Q: The target is a phage head-tail joining protein from Gammaproteobacteria.

Target sequence: MAYTKDDIDTLDEAIVSGELTVKINGREITYRSIDELLRVRRHVCRIIAKQHGIKSNPLSGIVTRLDRGIR

Starting nanobody, numbered sequentially along the chain: QLQLVESGGGLVQAGGSMRLSCAASGTLIIALAGWHRQAPGKQRELVARIRGSSTSFDDSVKGRFTISRDNTKNTVYLQMNSLKVEDTAVYYCAALLMPYDDIPDPSLYWGQGTQVTVSS

Here is the predicted structure of the unmutated complex.
Amino acid sequence: MAYTKDDIDTLDEAIVSGELTVKINGREITYRSIDELLRVRRHVCRIIAKQHGIKSNPLSGIVTRLDRGIR
Amino acid sequence: QLQLVESGGGLVQAGGSMRLSCAASGTLIIALAGWHRQAPGKQRELVARIRGSSTSFDDSVKGRFTISRDNTKNTVYLQMNSLKVEDTAVYYCAALLMPYDDIPDPSLYWGQGTQVTVSS
Repeated sequence: MAYTKDDIDTLDEAIVSGELTVKINGREITYRSIDELLRVRRHVCRIIAKQHGIKSNPLSGIVTRLDRGIR
Repeated sequence: QLQLVESGGGLVQAGGSMRLSCAASGTLIIALAGWHRQAPGKQRELVARIRGSSTSFDDSVKGRFTISRDNTKNTVYLQMNSLKVEDTAVYYCAALLMPYDDIPDPSLYWGQGTQVTVSS
């Protein structure tokens, strides 16, 4: 089962609430710390981004950075 | 640079009211916020949480506390009414803060805490 935005919302609510037991991707898991939840959130975000169309044109994803003050 | 700035707190008689404020730095946006409290010798517990217009509360404060946000001030408020001696604790704001648009990875921040003392 792929991760969803609801899973991110569930993780965010747990993180702010201090709750280490969450149900995501159809499974209930008790994590060891808030730091672990933040790492899981980061991982899930990357997976969701991959699922939802980081199929952008490579050129549009490679934004010209001439405005970064190197000019 | 300050990330979360809490204000409010102090001494109040039982039955009274008090409002706590939690303001985020102007460049960081509150994505989700919660208020916790910790009485001496007890575990910190979540009291209230807000995401957008969606709110939730611990059963011990339902009907007495409300939580709201003012996006123009990037601030979250906890309105505490009908206060009881049992509400005496240090209250902490926790928030997931994110930079505008460019970073999908918010960080959790805590305020320094503010004492609320309810006398009988």

A: All the structures and binding changes discussed here are computed predictions, not experimental observations.

Q: What's the binding outcome of D105N in the nanobody?

A: No meaningful shift is predicted. The mutation removes a negative charge from CDR3, but neither version has a reliable placement on the target, so there are no contacts to compare. The starting design remains the parent, the best design so far.

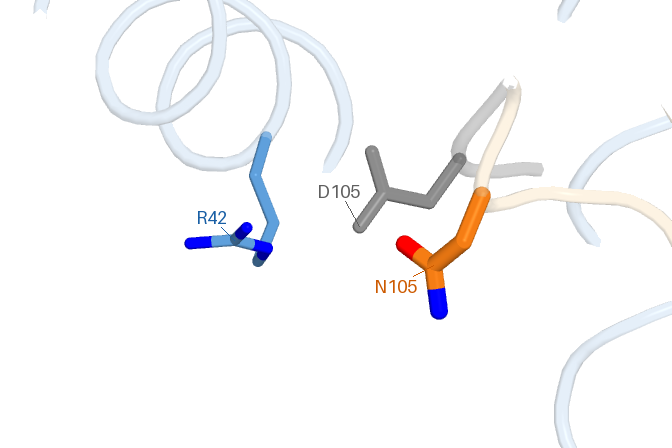
D105N near target Arg42, with the old binder laid onto the new pose, the old side chain gray, the new one orange and target residues blue. These views use one predicted model apiece and draw its polar contacts as dashes; only those that persist from model to model count as bonds in the text.

Q: Does G34Y+L96Y do anything to binding at all?

A: Yes, it weakens predicted binding. Bulky tyrosines enter CDR1 and CDR3 together, and with the binding mode still unsettled, neither can be singled out.

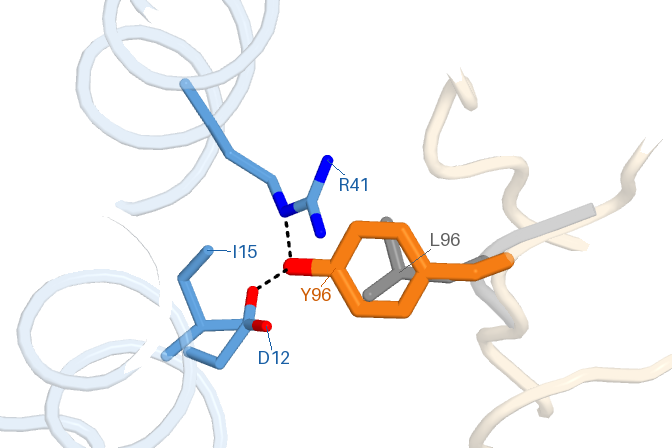
L96Y near target Asp12, Ile15 and Arg41, with the old binder laid onto the new pose.

Q: I'm curious whether I103Y leaves the target bound more firmly than the parent does.

A: Yes, more firmly in the model, and this candidate becomes the parent. A credible complex emerges, in which the backbone of Tyr103 in CDR3 hydrogen-bonds to target Arg41. Isoleucine has the same backbone, so that bond alone doesn't explain tyrosine's advantage.

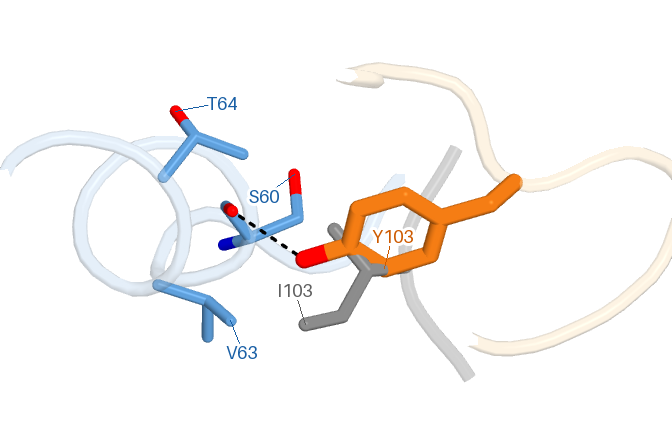
I103Y near target Ser60, Val63 and Thr64, with the old binder laid onto the new pose.

Q: Characterise the effect of D105N on this new parent.

A: Neutral: computed binding is about the same, and the parent stays. Binder Asp105 lies against target Arg42 and forms a salt bridge with it, whereas asparagine only grazes target Arg41 and Arg42. The bridge appears dispensable when a similar polar side chain stands in.

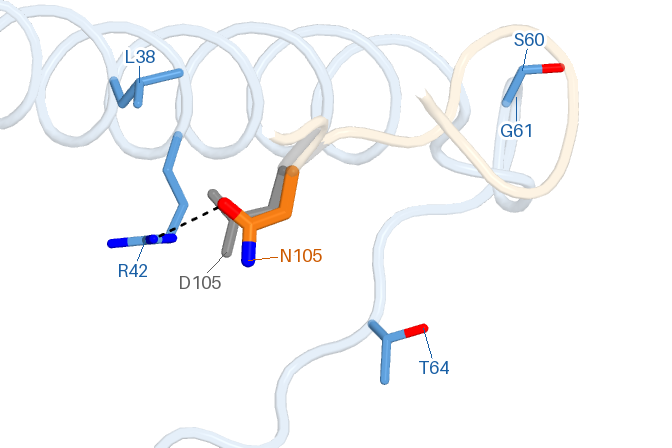
D105N with target Leu38, Arg42 and Ser60.

Q: Should R51Q be considered an upgrade, a downgrade or a lateral move?

A: A large predicted downgrade. Arg51 in CDR2 rests against target Asp9 and forms salt bridges with Asp9 and Glu13. Glutamine is shorter and uncharged, and the candidate has no dependable pose, suggesting that a positive charge facing this acidic helix helps anchor the nanobody.

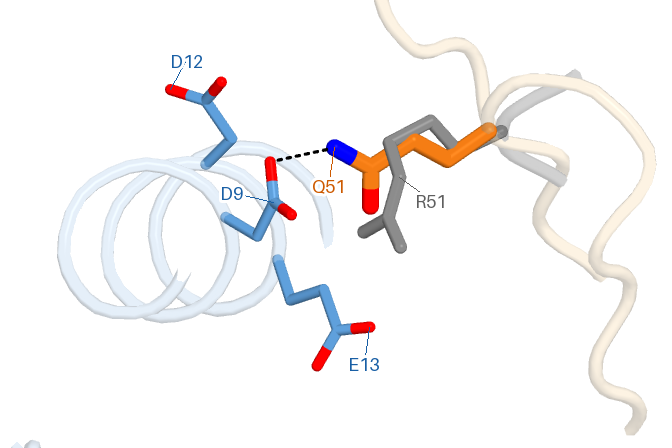
R51Q with target Asp9, Asp12 and Glu13.

Q: Does G34Y+R51W gain or lose affinity compared with the parent?

A: It loses predicted affinity, and its placement becomes uncertain. Tryptophan cannot reproduce the salt bridges of binder Arg51, while tyrosine may crowd the spot where binder Gly34 just brushes target Val16. Either mutation could be responsible.

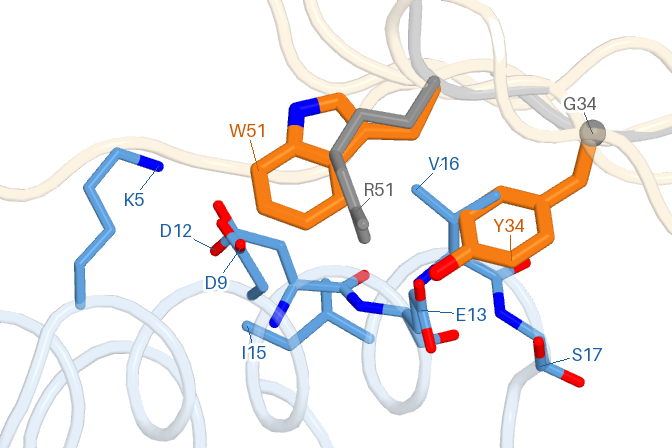
G34Y+R51W laid onto the parent's pose, near target Asp9, Glu13 and Val16.

Q: What's the outcome of Y103L?

A: A large reduction in modelled binding. The arrangement in which binder Tyr103 hydrogen-bonds to target Arg41 gives way to no clear pose. Leucine, like the original isoleucine, is aliphatic, so hydrophobicity alone seems insufficient here.

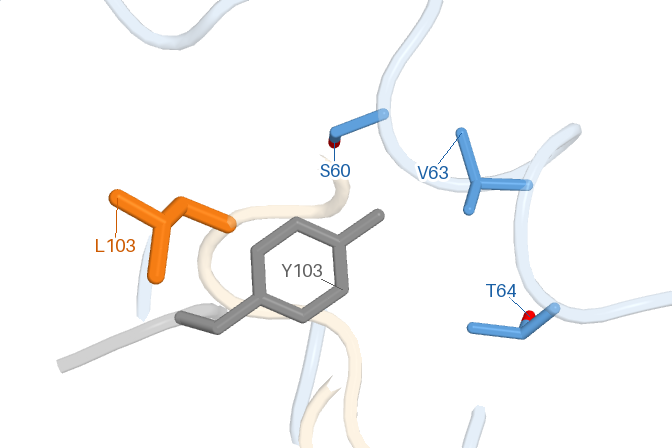
Y103L laid onto the parent's pose, near target Ser60, Val63 and Thr64.

Q: Does L96F do anything to binding?

A: Yes, it is predicted to weaken it sharply. Leu96 in CDR3 nestles against target Asp12, Ile15 and Val16, but with phenylalanine no convincing complex forms. Both side chains are hydrophobic, so the likely problem is fitting a larger, rigid ring against the helix.

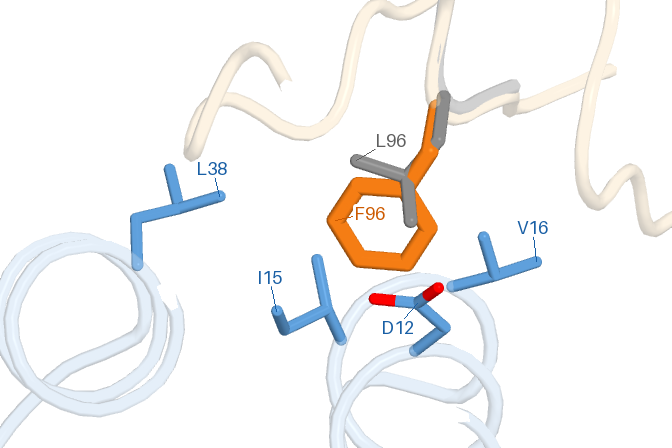
L96F laid onto the parent's pose, near target Asp12, Ile15 and Val16.

Q: Does Y109F leave the target bound more firmly or less?

A: About as firmly, by prediction, so the parent is kept. Neither tyrosine nor phenylalanine at this CDR3 position keeps up a contact with the target, which may be why removing the hydroxyl matters little.

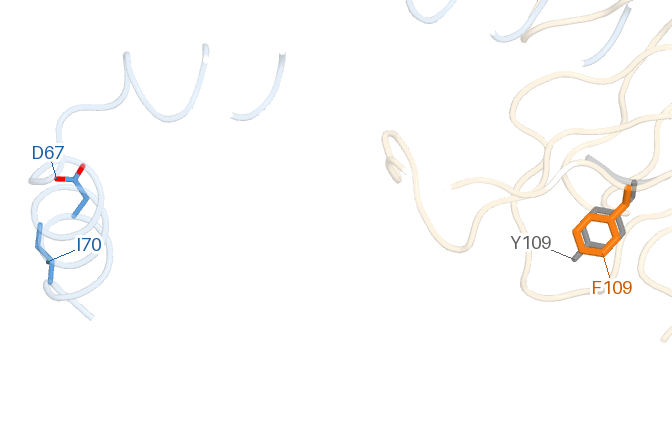
Y109F with target Asp67 and Ile70.

Q: Characterise the effect of Y103L+Y109F.

A: Very unfavourable: computed binding suffers greatly. The model no longer settles on a complex, so the backbone bond from binder position 103 to target Arg41 cannot be traced. The single mutations point to Y103L as the cause, with Y109F offering no rescue.

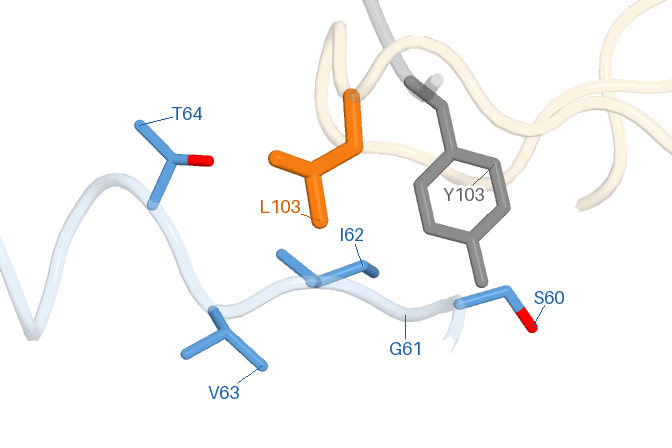
Y103L with target Ser60, Val63 and Thor64.

Q: Is D105I a step up, down or sideways from the parent?

A: A step down in predicted binding. Binder Asp105 pairs with target Arg42, and isoleucine leaves the pose unresolved. Since uncharged asparagine is tolerated, the trouble is probably a branched, nonpolar group in a polar setting, more than the missing charge.

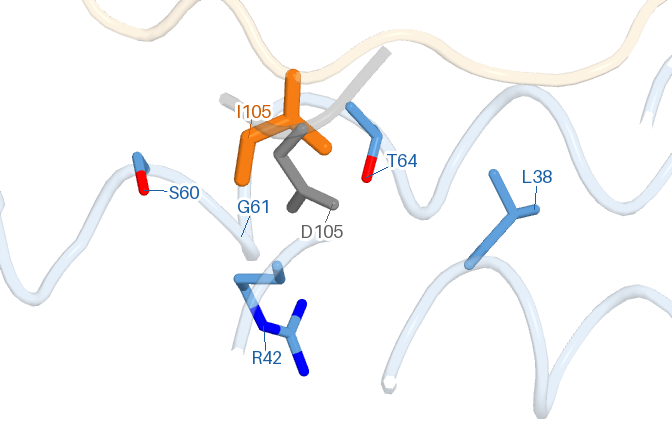
D105I laid onto the parent's pose, near target Leu38 and Arg42.

Q: Explain whether Y103D gains or loses affinity.

A: It loses affinity in the model. The nanobody shifts, and its Asp103 only skims target Arg41, where Tyr103 makes a backbone hydrogen bond. An acid might seem a natural partner for arginine, but no salt bridge appears. Tyrosine's ring may help position the loop.

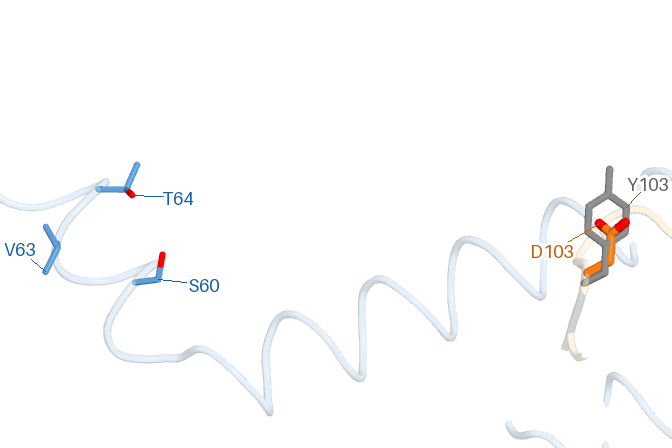
Y103D with target Ser60, Val63 and Thr64.

Q: What's the binding outcome of R49N?

A: A predicted reduction. Arg49 in CDR2 lies along target Glu13, forms a salt bridge with it and hydrogen-bonds to target Ser17. Asparagine hardly reaches Glu13 and the pose moves, suggesting that arginine's length and charge suit this site.

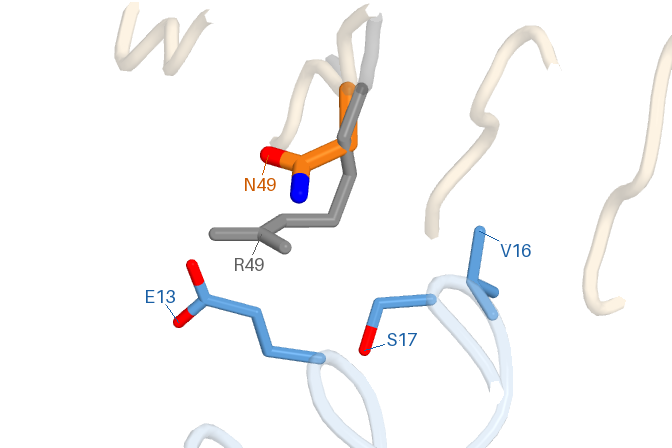
R49N with target Glu13, Val16 and Ser17.

Q: Does G34Y+D105S change binding at all?

A: Yes, expected binding falls steeply, with no trustworthy pose. Tyrosine adds bulk where binder Gly34 lightly meets target Val16, and serine gives up the salt bridge from binder Asp105 to target Arg42. Every candidate containing G34Y so far fares worse, but each has another mutation, so its share is unknown.

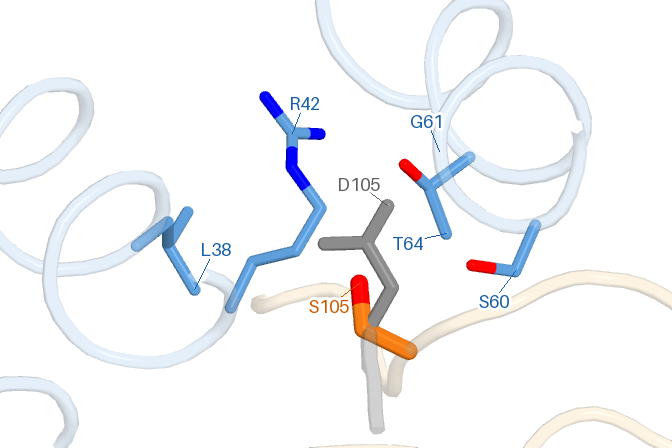
D105S laid onto the parent's pose, near target Leu38 and Arg42.

Q: I'm curious whether S54R+P106A holds the target more firmly or less.

A: More firmly, as predicted, and both mutations pass into the new parent. Position 54 in CDR2 has no lasting target contact as either serine or arginine. In CDR3, Pro106 sits against target Arg41, while alanine only brushes Leu38 and Arg41.

The gains appear nearby: binder Arg51 hydrogen-bonds to the backbone of target Asp9, and binder Pro104 settles against target Arg42. Removing a proline may let the loop adjust, and added positive charge may suit the acidic helix, but neither mutation is tested alone.

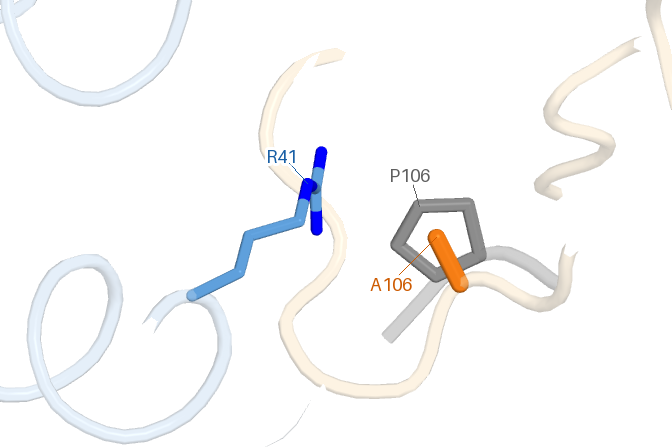
P106A with target Arg41.

Q: Characterise the effect of L32A.

A: Favourable: modelled binding improves, and this candidate becomes the parent. Leu32 in CDR1 touches target Asp12, Glu13 and Val16, and alanine keeps Asp12 and Val16. Binder Arg51 now leans on target Asp12, giving up its salt bridge to Glu13 and its bond to the Asp9 backbone. Binder Arg54 gains salt bridges to target Asp6 and Asp9. The smaller side chain plausibly makes room for the CDR2 arginines to engage the helix.

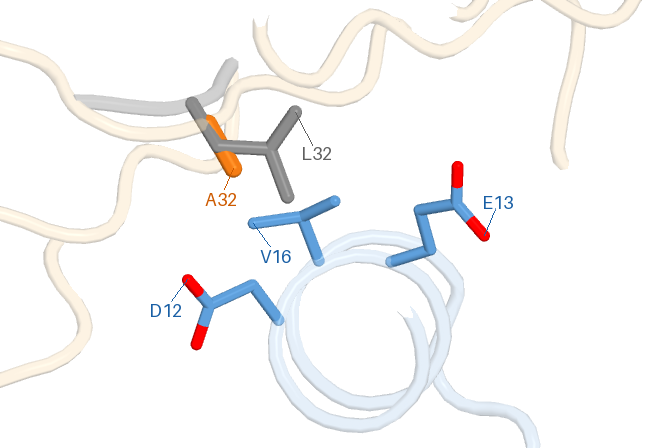
L32A with target Asp12, Glu13 and Val16.

Q: Should L96K+L108Y count as an upgrade, a downgrade or a lateral move?

A: A severe downgrade in the prediction, leaving no well-defined complex. In the parent's CDR3, Leu96 contacts target Asp12 and Arg41, and Leu108 covers target Ile15 and Val16. Lysine could put a charge in a snug site beside Arg41, and tyrosine could fit the hydrophobic patch poorly, though their effects can't be separated.

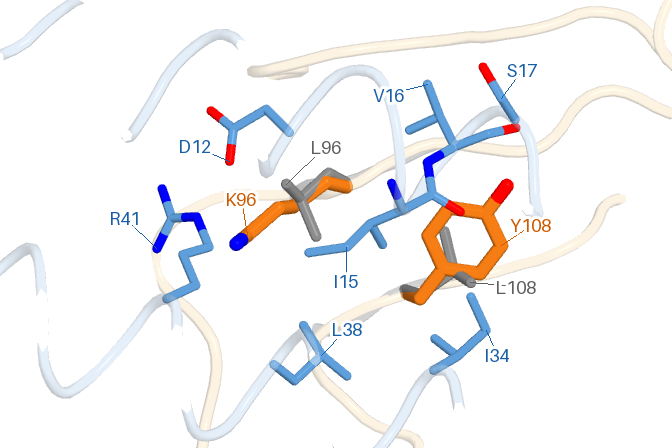
L96K+L108Y laid onto the parent's pose, near target Asp12, Ile15, Val16 and Arg41.

Q: Does A32Y gain or lose affinity?

A: It loses predicted affinity. Binder Tyr32 keeps alanine's contacts with target Asp12 and Val16 and adds Glu13, but binder Arg51 loses its packing against Asp12 and Glu13. Arg51 also escapes the like charge of target Lys5, apparently too little compensation. The ring seems to compete with the arginine for space.

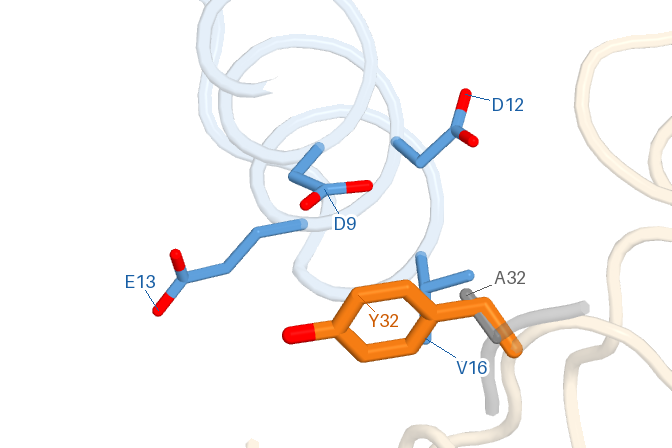
A32Y with target Asp9, Asp12, Glu13 and Val16.

Q: What's the binding outcome of A32W?

A: A reduction in computed binding. Beyond alanine's contacts, binder Trp32 reaches target Asp9 and Glu13 and hydrogen-bonds to both the side chain and backbone of Asp9. Yet binder Arg51 again withdraws from target Lys5, Asp12 and Glu13. Richer contacts at one position can apparently cost more by displacing a neighbour than they earn.

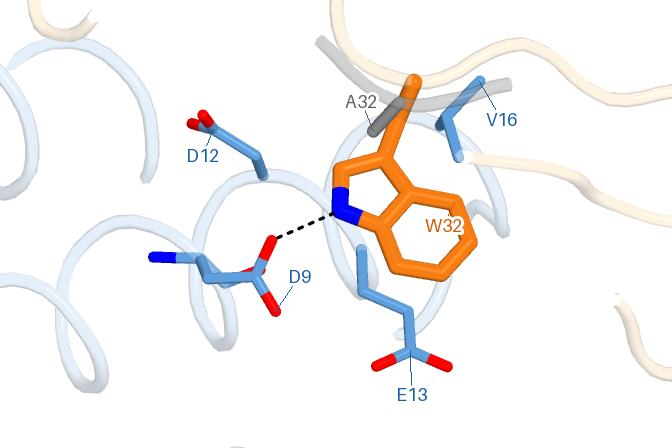
A32W with target Asp9, Asp12, Glu13 and Val16.

Q: Which design is best overall?

A: The one carrying L32A+S54R+I103Y+P106A. It is predicted to bind far better than the start, with a confidently modelled interface.

Its sequence: QLQLVESGGGLVQAGGSMRLSCAASGTLIIAAAGWHRQAPGKQRELVARIRGSRTSFDDSVKGRFTISRDNTKNTVYLQMNSLKVEDTAVYYCAALLMPYDDYPDASLYWGQGTQVTVSS

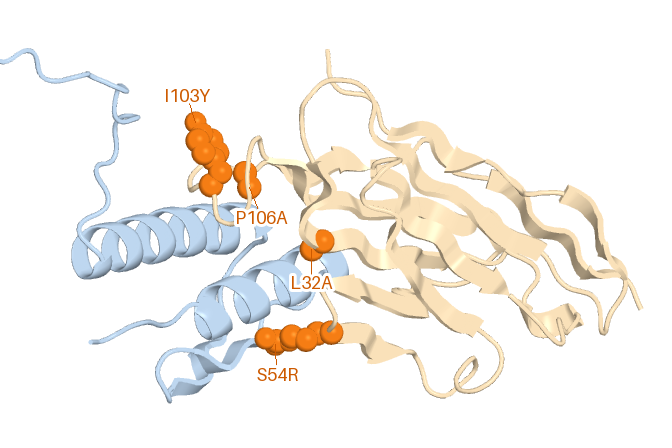
The whole final complex, with the target pale blue, the binder pale orange and the side chains that differ from the start as orange spheres.

Q: What does this target want from a binder?

A: The predictions favour long, positive side chains facing its acidic helix. Binder Arg49 meets target Glu13 and Ser17, Arg51 pairs with target Asp9 and Asp12, and Arg54 pairs with target Asp6, Asp9 and Glu13, although its separate contribution is untested. Beside them, a small residue suits binder position 32, where alanine outperforms leucine, tyrosine and tryptophan.

In CDR3, they favour tyrosine at 103, whose backbone joins that of Pro104 in bonding to target Arg41. Binder Asp105 pairs with target Arg42 and Arg46, though asparagine does about as well in an earlier parent. Binder Leu96 fits against target Asp12 and Arg41, and binder Leu108 covers target Ile15 and Val16. Framework His36 and Leu46 touch target Ser17, and binder Asp101 and Asp102 pair with target Lys5, but no candidate probes those positions.

The predictions argue against replacing the arginines at binder positions 49 and 51 with neutral residues, putting aromatic bulk at 32 or 96, using an aliphatic or acidic residue at 103, or placing isoleucine at 105. Tyrosine at 34 or 108 and lysine at 96 are also suspect, though only from combined mutations.